# Fitting a minibinder to a fungal epoxide hydrolase

The binder covers a surface of a Marasmiaceae epoxide hydrolase formed by a helix near the N-terminus, a patch of strands bearing an arginine among hydrophobic residues, and an aromatic-rich helix at the C-terminus. All structures and binding changes described here are computed predictions, not measurements.

Target sequence: MTTTAERDALISVLCQSWHWDSNDEHMIIFEAGGTGQLISRAEMNVWIASQFIWKALDSTSAPVSRNQLCIEMQLTETRVPPWDSPSFTGRINEQVLTREAFVPKLYVITLERGTFLTSLDTQYKHKGGPEYSFQMTFDRSPYPPREEWREPEGGPETLKIWEKKTFCAGKIEGGEKKSWFKNLFQ

The binder has 63 residues in three helices and starts as: MTLNEHVELLKRRLRAAKTADEQAQATDDFIGATAAGGLVTDDQLADIREHKRQYLIDYVFDN

Each design alters the working design, meaning the best one so far. Changes always refer to binder residues.

## 1. V60A

Binder Val60, in helix 3, rests against the target's Glu6, Leu10 and Arg66. In the model, V60A leaves the binder about as sticky as before, and the change is not kept.

Ala60 still touches target Glu6, and its backbone hydrogen-bonds to Arg66, which may offset the lost packing.

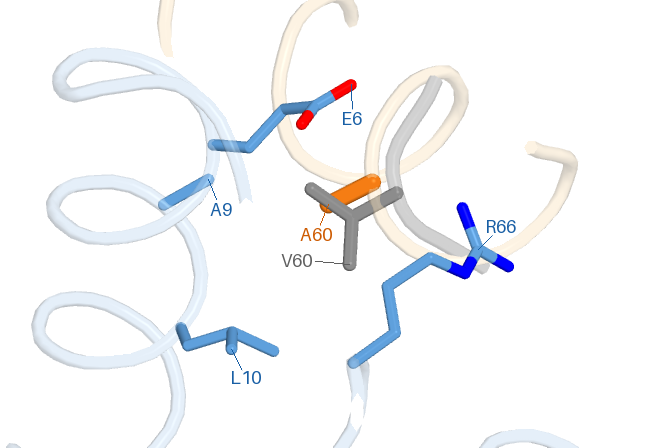
V60A beside target Glu6, Leu10 and Arg66, with the old side chain gray, the new one orange and target residues blue. Dashes in these pictures mark polar contacts in a single prediction; the text goes by what most predictions agree on, which may be fewer bonds.

## 2. L14V, D21T and Q44W

Binder Leu14 touches target Phe185, and binder Gln44 touches Trp180. Binder Asp21 lies against target Thr3 and hydrogen-bonds to the Ala5 backbone. The variant is predicted to bind less strongly than the working design and is set aside.

No reliable bound arrangement emerges. Aspartate suits the exposed backbone amides at a helix's start, so losing Asp21 may matter, though its effect is not isolated.

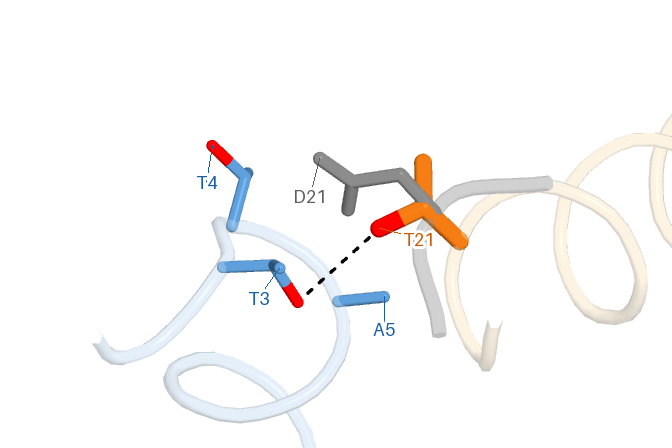
D21T beside target Thr3, Thr4 and Ala5.

## 3. D21Q, Q44I and D58Q

Binder Asp21 meets target Thr3 and Ala5, Gln44 meets target Trp180, and Asp58 forms a salt bridge with target Arg113. The computed call is that binding is down, so the working design stands.

The model cannot place this variant with confidence. Both new glutamines lack the negative charge that plausibly suits the target's helix start and its arginine.

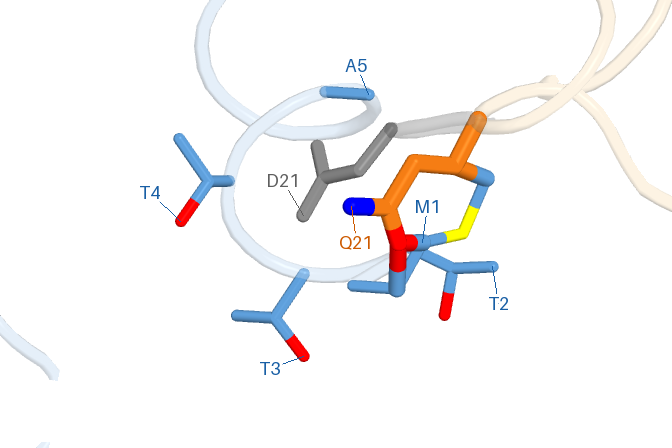
D21Q beside target residues Met1 through Ala5.

## 4. D47N and I48T

Binder Asp47 hydrogen-bonds to target Ser179 and the backbone of Trp180 and Phe181, while binder Ile48 packs against both aromatics. The predicted outcome is essentially no change in affinity, and neither change is kept.

Asn47 only grazes target Asn183, and Thr48 retains target Trp180. Elsewhere, binder Leu10 and His51 gain target Trp180 and binder Lys11 gains Phe181, while helix 1 gives up packing against target Leu184 and Phe185. These exchanges may roughly cancel.

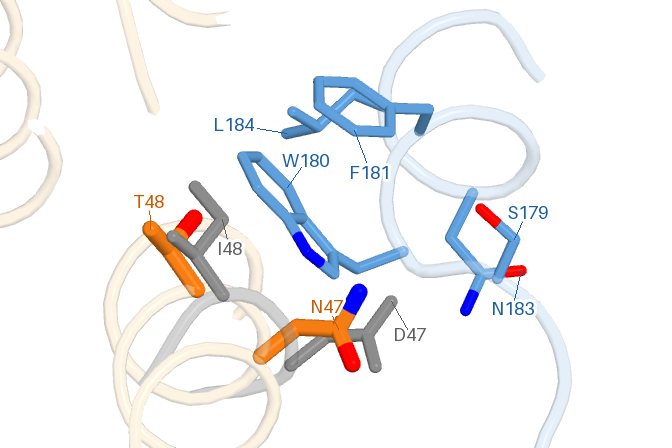
D47N and I48T beside target Ser179, Trp180, Phe181 and Asn183.

## 5. F30P and F61L

Binder Phe30 touches target Phe181, and binder Phe61 nestles among the target's Leu10, Leu111, Glu112, Arg113 and Phe134. Modelled binding is diminished by the pair, which is dropped.

The new contacts are uncertain. Proline may disrupt helix 2, and leucine may fill the Phe61 site less fully than a ring does.

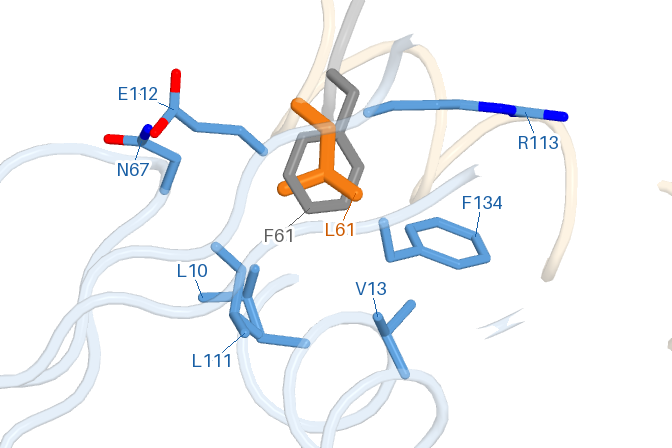
F61L among target Leu10, Leu111, Glu112, Arg113 and Phe134.

## 6. K52A and R53E

In helix 3, binder Lys52 has no lasting target contact, while Arg53 lies against target Ser12. These changes render the binder less sticky in the model and are discarded.

There is no dependable complex to inspect. Removing two positive charges and adding a negative one may unsettle an already acidic helix.

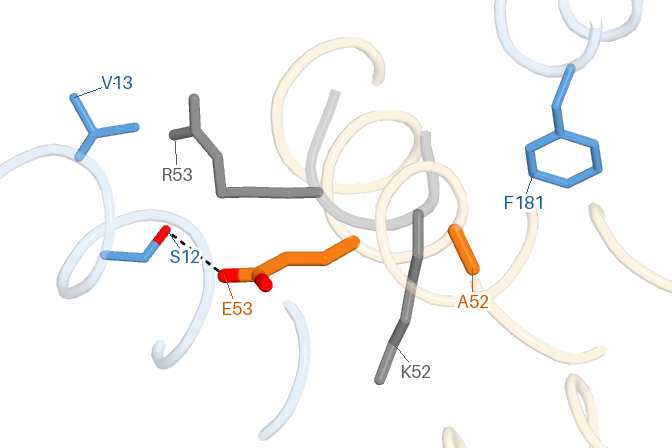
K52A and R53E with target Ser12, Val13 and Phe181.

## 7. A20Y and I48L

Binder Ala20, in helix 2, touches target Glu6, and binder Ile48 touches Trp180 and Phe181. This variant is expected to bind less strongly than the working design, which stays.

Its placement is unresolved. Tyrosine could crowd the target's N-terminal helix, or leucine could fit the aromatics less well.

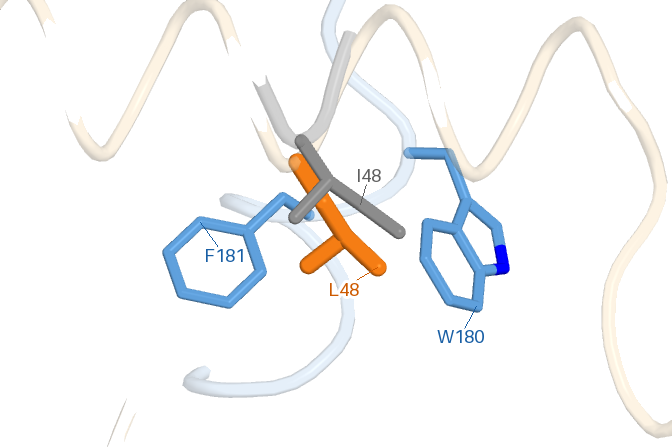
I48L beside target Trp180 and Phe181.

## 8. L3V, D47N and R53K

Binder Leu3 brushes target Trp180, Asp47 hydrogen-bonds to target residues Ser179 through Phe181, and Arg53 touches target Ser12. The prediction is that binding goes down, and nothing is carried forward.

Without a trustworthy structure, the cause is unclear. D47N also appears in the neutral design 4, so the loss may depend on the changes that accompany it here.

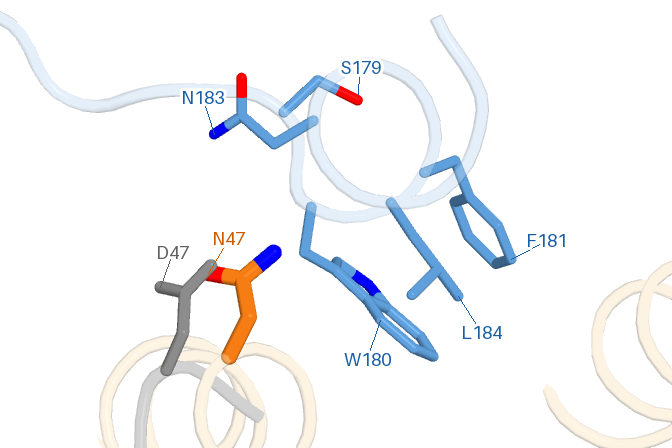
D47N beside target Ser179, Trp180 and Phe181.

## 9. H51F

Binder His51, in helix 3, sits against target Phe181 and Lys182. The predicted outcome for H51F is a large gain of affinity, and this becomes the working design.

Phe51 packs against target Phe181 and Phe185. Binder Leu3 gains target Leu184, Ala20 gains target Ala5, and Lys11 hydrogen-bonds to the target's Phe185 backbone. Binder Val40 and Leu56 release target Trp180 and Ala5, respectively. As the only change, H51F earns the credit, probably because a nonpolar ring suits this aromatic cluster better than polar histidine, which is costlier to remove from water.

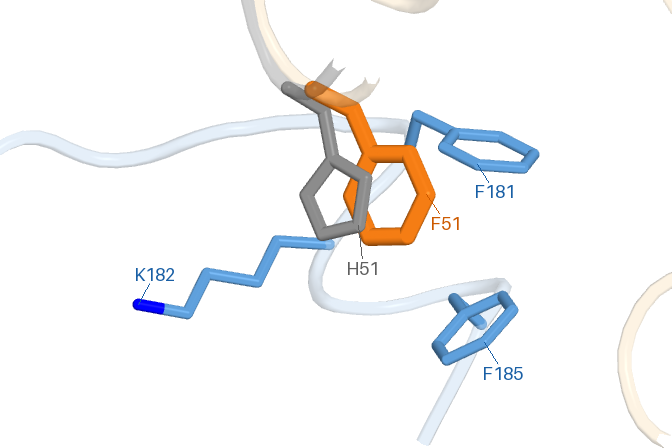
H51F beside target Phe181, Lys182 and Phe185.

## 10. Q23M, I48E and Y59W

Binder Gln23 has no persistent target contact, Ile48 touches target Trp180 and Phe181, and Tyr59 touches target Glu6. Computed binding is enhanced, and all three changes enter the working design.

Trp59 reaches target Arg66 as well as Glu6, Glu48 keeps only target Phe181, and Met23 finds no steady partner. Binder Val40 and Leu56 recover their contacts, while Ala20 loses target Ala5. The broader ring at position 59 may help, but the gain belongs to the group.

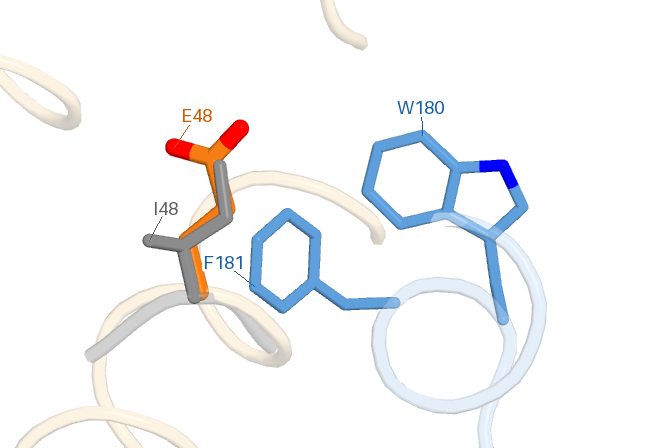
I48E beside target Trp180 and Phe181.

## 11. L10H, D21T and F61M

Binder Leu10 packs against target Phe181 and Phe185, Asp21 meets target Thr3 and Ala5, and Phe61 sits between the target's own Leu10 and its strands. The changes render the binder far less sticky in the prediction and are rejected.

No convincing bound structure results. Disturbing contacts in all three target regions at once may explain the size of the loss.

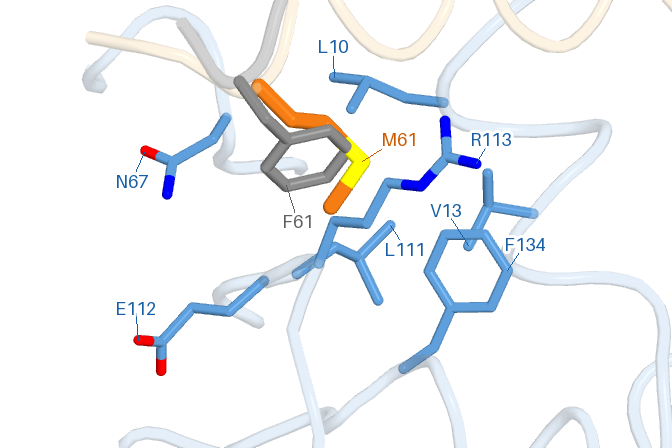
F61M among target Leu10, Leu111, Glu112, Arg113 and Phe134.

## 12. L39Q

Binder Leu39 lies in a loop with no sustained target contact. The variant is predicted to bind about as strongly as the working design and is not adopted.

Gln39 does not engage the target either, which probably explains why its polarity matters little.

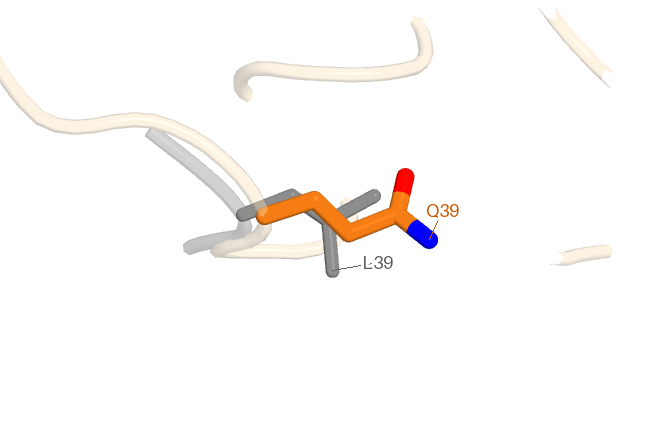
L39Q, with no target residue close enough to draw.

## 13. K52S

Binder Lys52 follows Phe51 in helix 3 but has no stable partner on the target. The model's call is that binding is down, so lysine stays.

Ser52 also lacks a partner, and binder Leu56 loses target Ala5. The contacts hardly explain the result. An indirect role for lysine's charge would fit both this design and design 6.

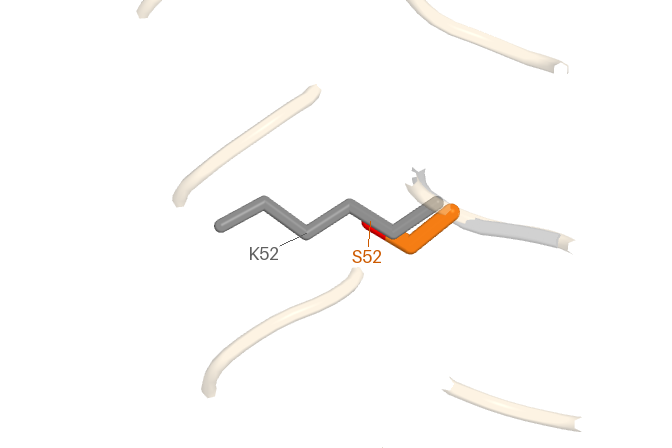
K52S, with no target residue near enough to show.

## 14. G37H

Binder Gly37, in helix 2, makes no regular contact with the target. The predicted outcome is little or no change in affinity, and glycine stays.

His37 likewise remains off the interface, where there is presumably room for it.

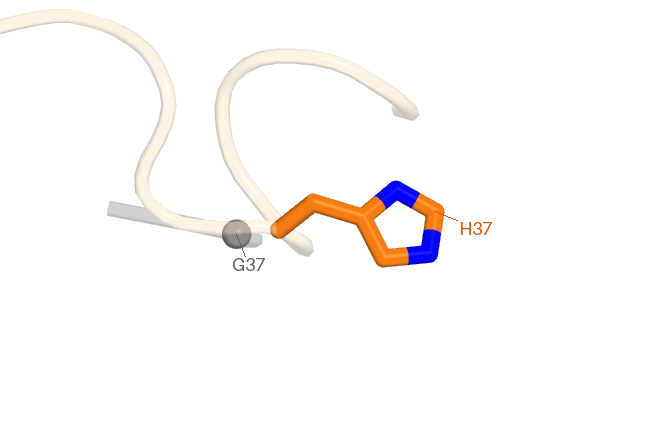
G37H, with no target residue within drawing range.

## 15. T27F and E48I

Binder Thr27, in helix 2, has no consistent target contact, and Glu48 touches target Phe181. Predicted binding is enhanced by the pair, and both changes are kept.

The restored Ile48 packs against target Trp180 and Phe181, while Phe27 makes no lasting contact. Binder Ala20 regains target Ala5, Asp21 adds a hydrogen bond to the target's Thr4 backbone, and Phe51 gains target Lys182. Binder Val7, Val40 and Leu56 lose target Phe185, Trp180 and Ala5, respectively. Isoleucine plausibly suits the aromatics better than glutamate, in which case design 10 advances despite I48E, but Phe27 could also help indirectly.

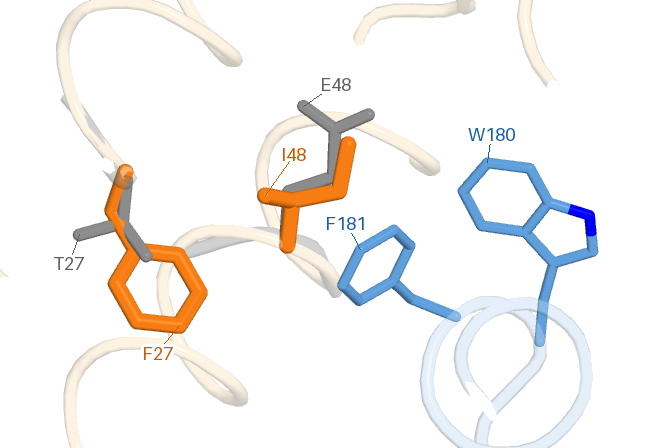
E48I and T27F with target Trp180 and Phe181.

## The resulting binder

Design 15 is the best overall. It carries Q23M, T27F, H51F and Y59W and is predicted to bind far better than the start.

Final sequence: MTLNEHVELLKRRLRAAKTADEMAQAFDDFIGATAAGGLVTDDQLADIREFKRQYLIDWVFDN

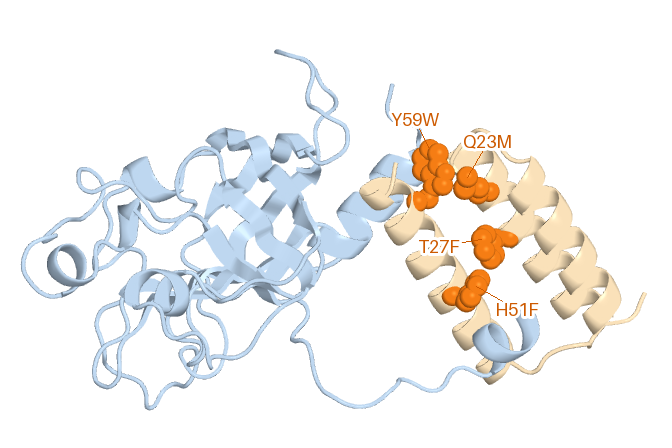
The whole final complex, with the target pale blue, the binder pale orange and side chains that differ from the start as orange spheres.

## What this target wants

The predictions favor nonpolar side chains against the target's Trp180, Phe181, Leu184 and Phe185. Binder Phe51 has the clearest support, and Leu3, Val7, Leu10, Leu14, Phe30 and Ile48 complete that face, although position 48 tolerates polar residues in some combinations. Elsewhere, the favored binder sets aromatic Phe61 against the target's strands and Trp59 against target Glu6.

It also keeps Asp21 and Asp47 at the starts of the target's terminal helices, Asp58 and Asp62 beside target Arg113, and Arg53 against target Ser12. None of these is tested alone.

The predictions disfavor replacing Lys52, despite its lack of steady contact, and every tested combination that replaces Asp21, Arg53 or Phe61. Changes at binder positions 37 and 39 bring no clear predicted benefit.